Biochemist: The target is thioredoxin domain-containing protein 8, isoform X2, from Feliformia, possibly just one domain of it.

Target sequence: MVQIIKDMDEFSRFLKAAGCKLVVVEFSAKWCGPCKRIYPLVHAMSLQYQNVMFANVDVDDSKELAQTYHIRSVPTFQMFKQTQKIFEFCGADAQKLEAKIQELM

Starting minibinder: QSSSSESKKLMKEYVELYIKIVDVMEDDDLDGDDKKKKIKELYDQAYEVLKRLSKKDIKIAFKYLIKEFAQ

Predicted starting complex, target first:
Amino acid sequence: MVQIIKDMDEFSRFLKAAGCKLVVVEFSAKWCGPCKRIYPLVHAMSLQYQNVMFANVDVDDSKELAQTYHIRSVPTFQMFKQTQKIFEFCGADAQKLEAKIQELM
Amino acid sequence: QSSSSESKKLMKEYVELYIKIVDVMEDDDLDGDDKKKKIKELYDQAYEVLKRLSKKDIKIAFKYLIKEFAQ
């Protein structure tokens, strides 16, 4: 349920395919310990909130995406509706992530 | 939905699968393709357990996951 996004074209298509659904995007890196520990929780949320679309972007594999969306630290979660960013926060805070999903979905 | 004993067993399996996923992610001895394959298998197993849990029990199992990984 978590889509790996590799480039801008794939990201744009993913946001459009979501329609009116909330989209949660995690920007991560392979060297990021907190990213590794929160990813299982994000995956579990993707199974619980099947009406929410989830994506992961590796900032080193997709530098253009990281630059375009102004990623300065990992993990960063950005939330979208109808292709527009409506919320963002940094840090591996699973409780905050779930609370915001419930609020914005 | 079955007794609390069956629900507890399923919730424990669900949590333990995610613990294994983290262990695999952190295992430097696995190469990237083997790691991806093993993680996918564990996620598929977690989904099968999830389908057998009630909505209430899923919320309880997730609270256990947060306790496990939020430290």

Structural biologist: All the structures and outcomes here are a model's predictions, plausible but unverified by measurement.

Biochemist: Does editing the binder with Y14V and Y18Q bring about stronger binding than the starting design's?

Structural biologist: No, predicted binding weakens. In helix 1, Y18 packs on target P40 and A44 and hydrogen-bonds to target H43, while Y14 grazes target A44 and L47. The mutant has no reliable pose, perhaps because both rings are gone. The starting design remains the incumbent.

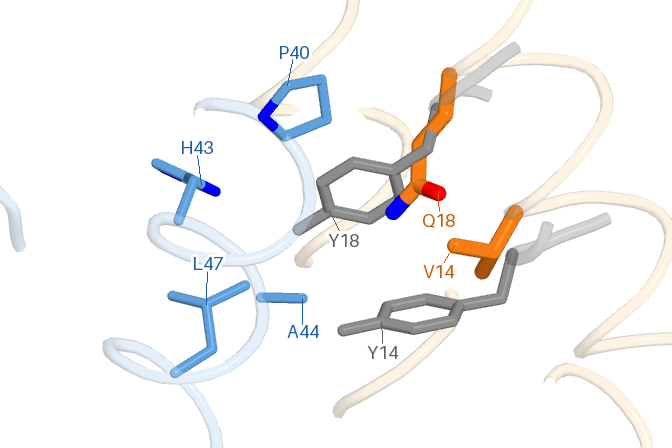
Y18Q and Y14V laid onto the starting pose by target P40, H43, A44 and L47, with old side chains gray, new ones orange and target residues blue. Each close-up shows one of several predicted models, with close polar atoms joined by dashes; the text goes by what most predictions agree on, which may be fewer bonds.

Biochemist: After L65N and F69Y, does the binder attach better?

Structural biologist: No, it is expected to attach less well. Both helix 3 residues rest on target L41, and the mutant cannot be placed with confidence. An amide and a hydroxyl may be poor partners for that greasy side chain.

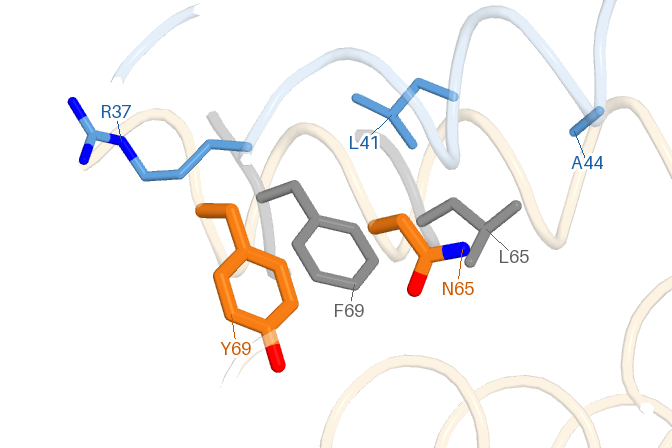
L65N and F69Y near target R37, L41 and A44.

Biochemist: Do Y18F, E26D and I58H make it bind better?

Structural biologist: Yes, predicted binding rises sharply, and this becomes the incumbent. F18 gives up the hydrogen bond but packs across target P40, H43, A44 and L47, a largely nonpolar patch that plausibly suits a plain ring. The shorter D26 loses the salt bridge to target R37, and H58 swaps packing on target Q48 for a backbone hydrogen bond with it. Binder Y14 and L50 also engage that glutamine, and binder Y47 reaches target Q50, though L65 and I66 lose packing. No single edit can claim the gain.

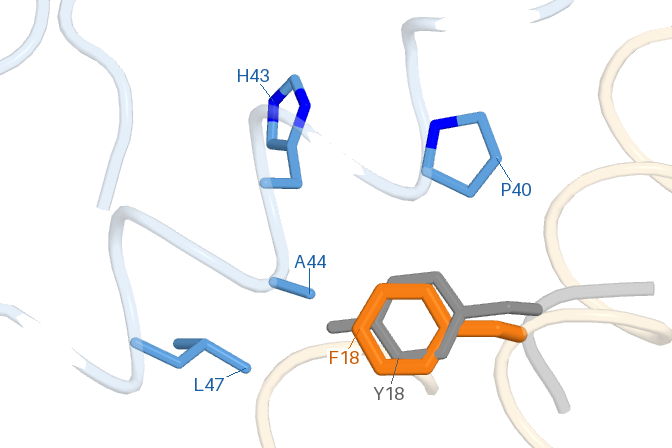
Y18F against target P40, H43, A44 and L47.

Biochemist: Does the mutant with Y14V, I39M and A70M retain, exceed or fall short of the incumbent's binding?

Structural biologist: It falls far short in the model, with no dependable pose. Valine cannot make Y14's hydrogen bond to target Q48, which may matter. Binder I39 only brushes target Y39, and A70 only brushes target L41, so their parts are unclear.

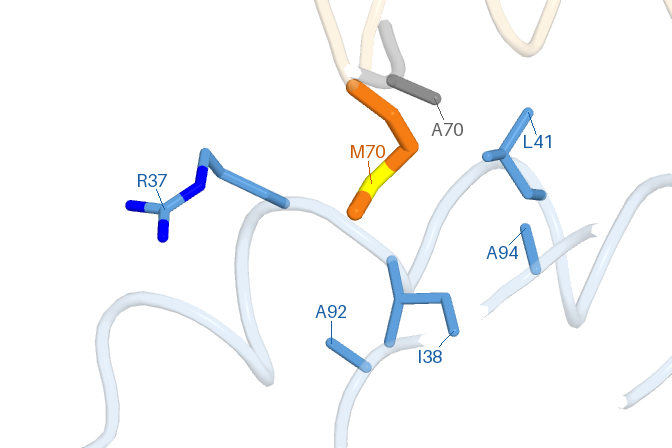
A70M near target R37, I38, L41, A92 and A94.

Biochemist: What's the verdict on E16Q with L50M?

Structural biologist: Unfavourable, with much weaker predicted binding. Position 16 has no steady target contact either way. In helix 2, binder L50 packs on target L47 and Q48, whereas methionine keeps only L47. Binder Y14's hydrogen bond and Y47's contact with target Q50 also go, despite some new packing elsewhere. Branched leucine may brace this edge better than a flexible chain.

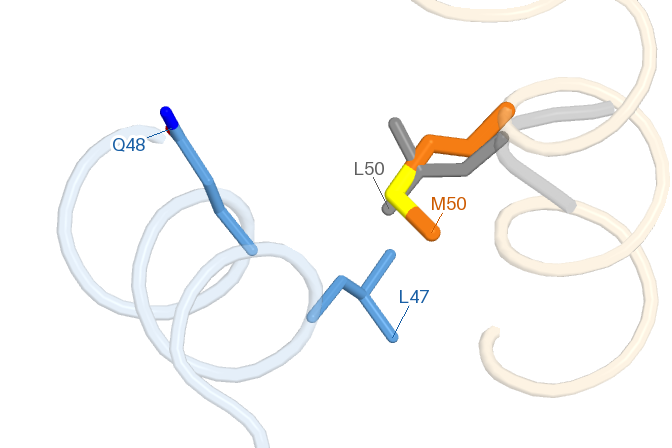
L50M beside target L47 and Q48.

Biochemist: Do V22R and F62V strengthen binding?

Structural biologist: No, computed binding weakens greatly. V22 packs on target P40, while arginine there brings a positive charge close to target R37. F62, in helix 3, spans target L41, A44, M45, Q48 and E98, a surface valine scarcely reaches. Repulsion and lost packing could both contribute.

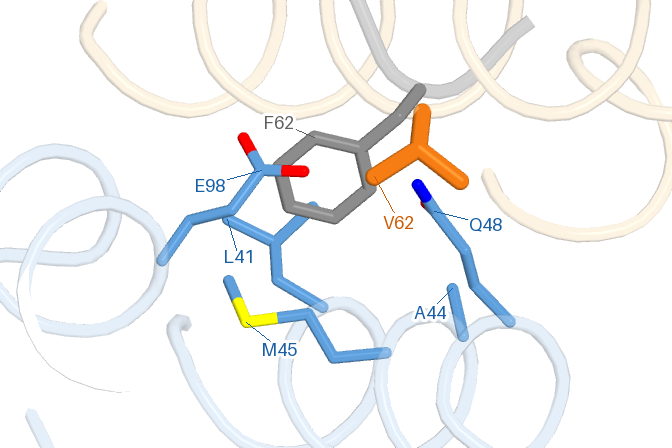
F62V facing target L41, A44, M45, Q48 and E98.

Biochemist: Does it attach better after K40R and F69Y?

Structural biologist: No, far less well by prediction, and no convincing pose emerges. Binder K40 has no steady target contact, whereas F69 lies on target P40 in the incumbent. That makes the added hydroxyl my suspect, though it isn't isolated.

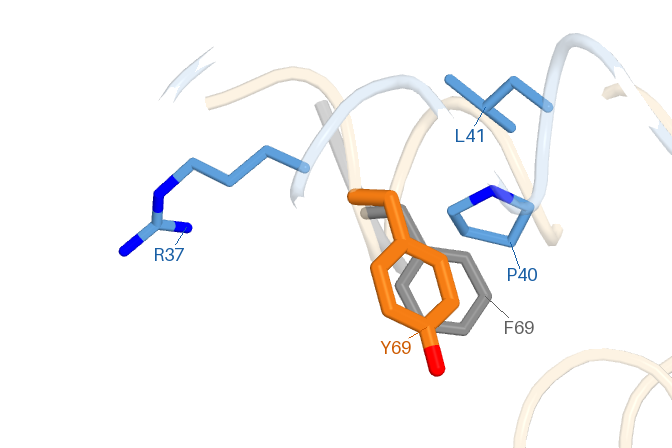
F69Y near target R37, P40 and L41.

Biochemist: Do L50H and L65K improve binding?

Structural biologist: No, modelled binding is much worse, and the pose is uncertain. Binder L50 packs on target L47 and Q48, and L65 lightly touches target L41 and A44. A polar ring and a charge probably sit badly against these mostly nonpolar surfaces.

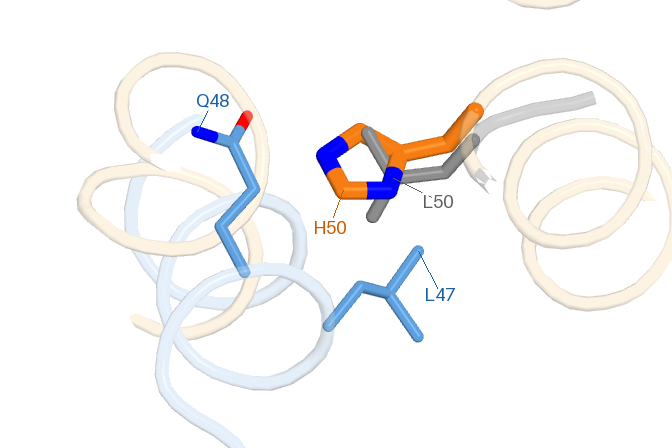
L50H laid onto the incumbent's pose beside target L47 and Q48.

Biochemist: Where does the mutant with F18Y, Y47H and Q71E stand against the incumbent?

Structural biologist: Its predicted binding falls well short. Y18 regains the hydrogen bond to target H43 but loses target L47. Binder H47 keeps target L47 and loses target Q50, and E71 drops a faint contact with target R37. Binder Y14 and Y43 lose hydrogen bonds too. This fits broad packing at 18 being worth more than the hydroxyl, though the other edits cloud the comparison.

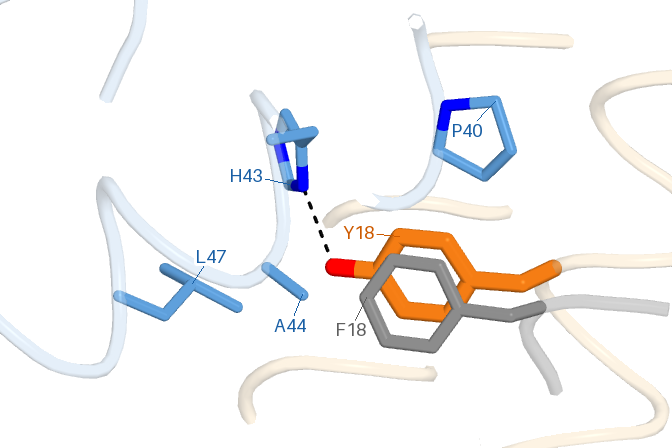
F18Y against target P40, H43, A44 and L47.

Biochemist: And the verdict on I21E with L65A?

Structural biologist: Unfavourable: expected binding is far weaker, with no trustworthy pose. I21 just grazes target Y39, and L65 target L41 and A44, so these contacts explain little. Both residues may help hold the binder's helices together, which a charge or a smaller side chain could upset.

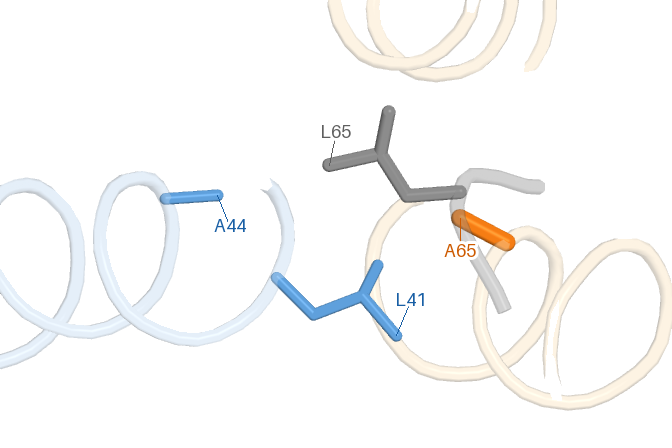
L65A near target L41 and A44.

Biochemist: Do F62Y, L65F and I66F bring stronger binding?

Structural biologist: No, predicted binding drops steeply, and the model finds no firm placement. F62 and I66 already pack on target L41, with L65 alongside. A hydroxyl and extra rings may overcrowd this face of helix 3.

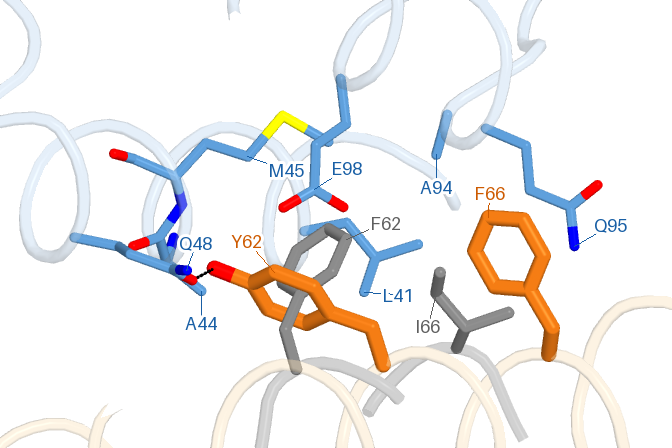
F62Y and I66F by target L41, A44, M45, Q48, A94, Q95 and E98.

Biochemist: Is attachment better after M25K, K40D and H58L?

Structural biologist: No, it is computed to be much poorer, without a credible pose. M25 packs on target Y39, and lysine would put a charge there, near target K36. H58 has the backbone hydrogen bond with target Q48, while binder K40 makes no steady contact. Their effects can't be separated.

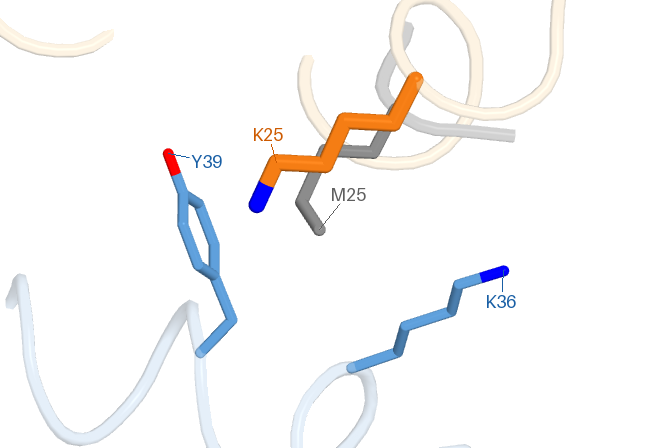
M25K laid onto the incumbent's pose near target K36 and Y39.

Biochemist: Do S3P and A70M make it bind better?

Structural biologist: Yes, predicted binding goes up, giving a new incumbent. A70 hardly reaches target L41, but the long, flexible M70 packs on target R37, I38, L41 and A92. L65 and I66 regain packing, while Y14's hydrogen bond and some F62 contacts go. Position 3, in a loop, has no steady target contact, so methionine is the likelier cause, though unproven. The earlier loss with A70M may therefore reflect its companions, Y14V and I39M.

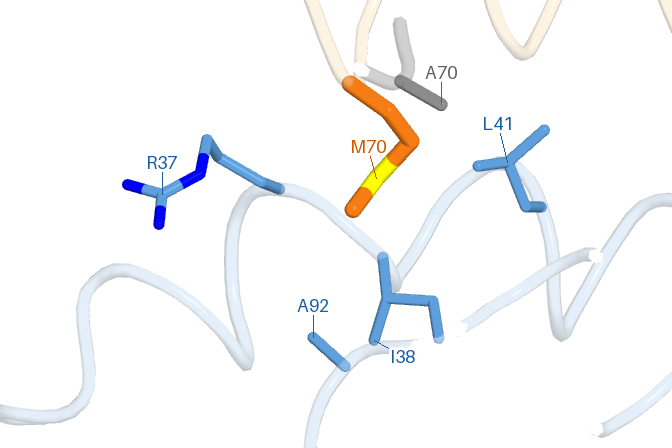
A70M against target R37, I38, L41 and A92.

Biochemist: Does the F18I and L65V mutant retain, exceed or fall short of that?

Structural biologist: It is predicted to fall far short. I18 keeps only target P40, losing H43, A44 and L47. V65 still packs on target L41 and adds A44, but other contacts shift, with M70 leaving target I38. Isoleucine probably can't cover the patch as a flat ring does.

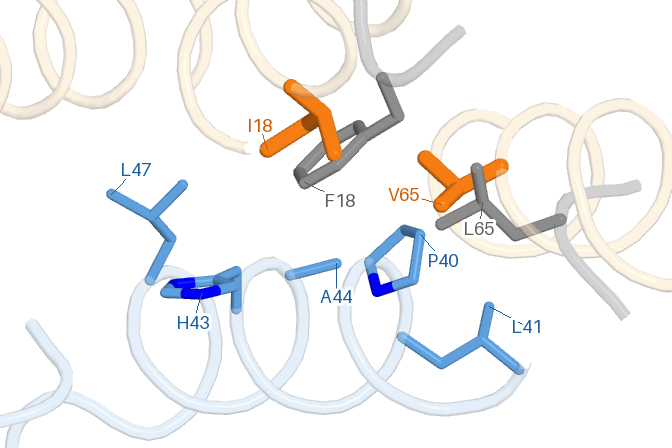
F18I and L65V by target P40, L41, H43, A44 and L47.

Biochemist: What's the verdict on M25V, D26W and F69Y?

Structural biologist: Strongly unfavourable for modelled binding. V25 still packs on target Y39, Y69 stays on target P40, and W26 gains target K30, K36 and Y39 where aspartate had nothing steady. But in helix 2, binder Y47 loses target L47 and binder L50 loses target Q48. The bulky tryptophan may tilt the binder, so added contact need not help.

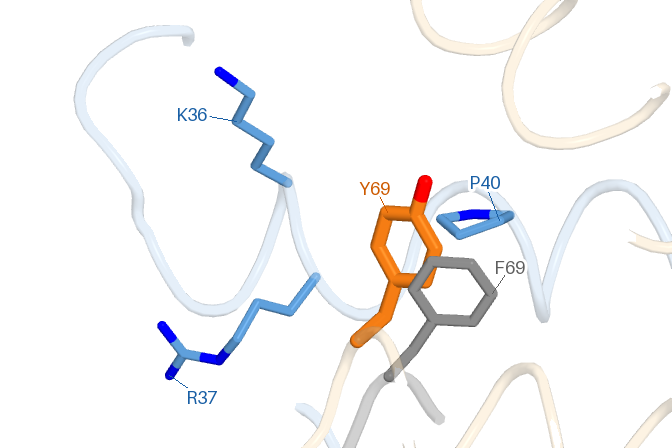
F69Y near target K36, R37 and P40.

Biochemist: Do Y43E and K59R give stronger binding?

Structural biologist: Yes, stronger binding is predicted, and this mutant becomes the incumbent. Binder Y43, in helix 2, hydrogen-bonds to target H43 and packs on it and on target L47. Glutamate keeps just the hydrogen bond, and position 59 has no steady target contact before or after. A carboxylate can pair well with histidine, but the contacts don't really explain the gain.

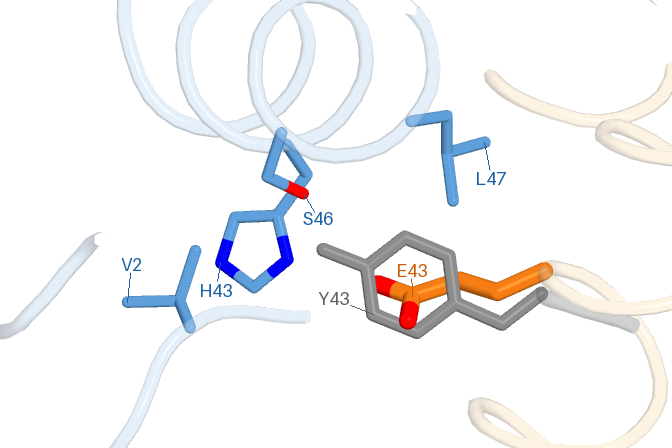
Y43E near target V2, H43, S46 and L47.

Biochemist: After F18M, F69Y and M70F, does it attach better?

Structural biologist: No, predicted attachment is far worse, with no reliable pose. F18 loses its ring over the patch around target A44, F69 gains a hydroxyl by target P40 and L41, and a rigid ring replaces the M70 chain that reaches target I38 and A92. Any of these could spoil the fit.

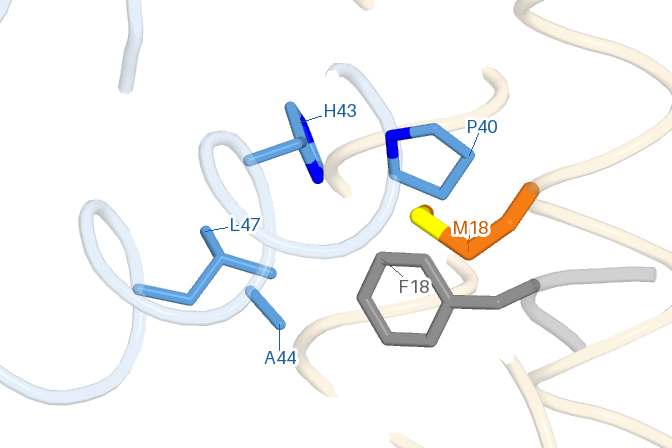
F18M near target P40, H43, A44 and L47.

Biochemist: Do F18N, Y47F and L65A improve binding?

Structural biologist: No, expected binding is much worse, and the mutant can't be confidently placed. Small, polar asparagine is unlikely to cover F18's patch, and alanine shortens L65's reach toward target L41. Binder Y47, which packs on target L47 and Q50, loses only its hydroxyl, with unknown effect.

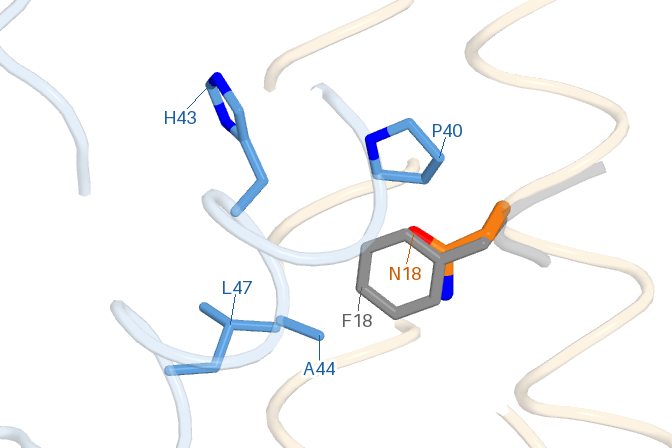
F18N laid onto the incumbent's pose by target P40, H43, A44 and L47.

Biochemist: Which design is best overall?

Structural biologist: The one carrying S3P, Y18F, E26D, Y43E, I58H, K59R and A70M. It has a confidently modelled interface and is predicted to bind far better than the start.

Final sequence: QSPSSESKKLMKEYVELFIKIVDVMDDDDLDGDDKKKKIKELEDQAYEVLKRLSKKDHRIAFKYLIKEFMQ

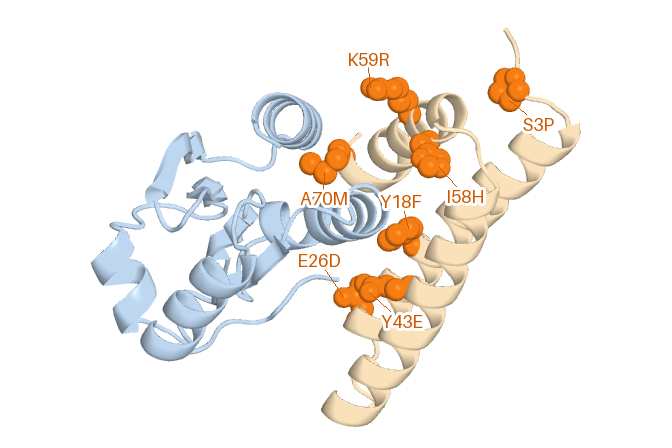
The final complex, with the target pale blue, the binder pale orange and side chains that differ from the start as orange spheres.

Biochemist: What does this target want from a binder?

Structural biologist: The predictions favor nonpolar coverage of the target's helical surface from R37 to Q48. Binder helix 1 supplies phenylalanine at 18 over target P40, H43, A44 and L47, a small hydrophobe at 22 on target P40, and methionine at 25 on target Y39. Helix 2 offers tyrosine at 47 and leucine at 50 around target L47, with glutamate at 43 hydrogen-bonding to target H43. Helix 3 surrounds target L41 with F62, L65, I66, F69 and a long, flexible M70. The starting salt bridge to target R37 appears dispensable.

The predictions disfavor replacing F18, shrinking F62, adding hydroxyls at 62 or 69, crowding helix 3 with more rings, putting polar groups at 50 or 65, and bringing positive charge near target K36 or R37. Since the edits always come in groups, each of these preferences is an inference.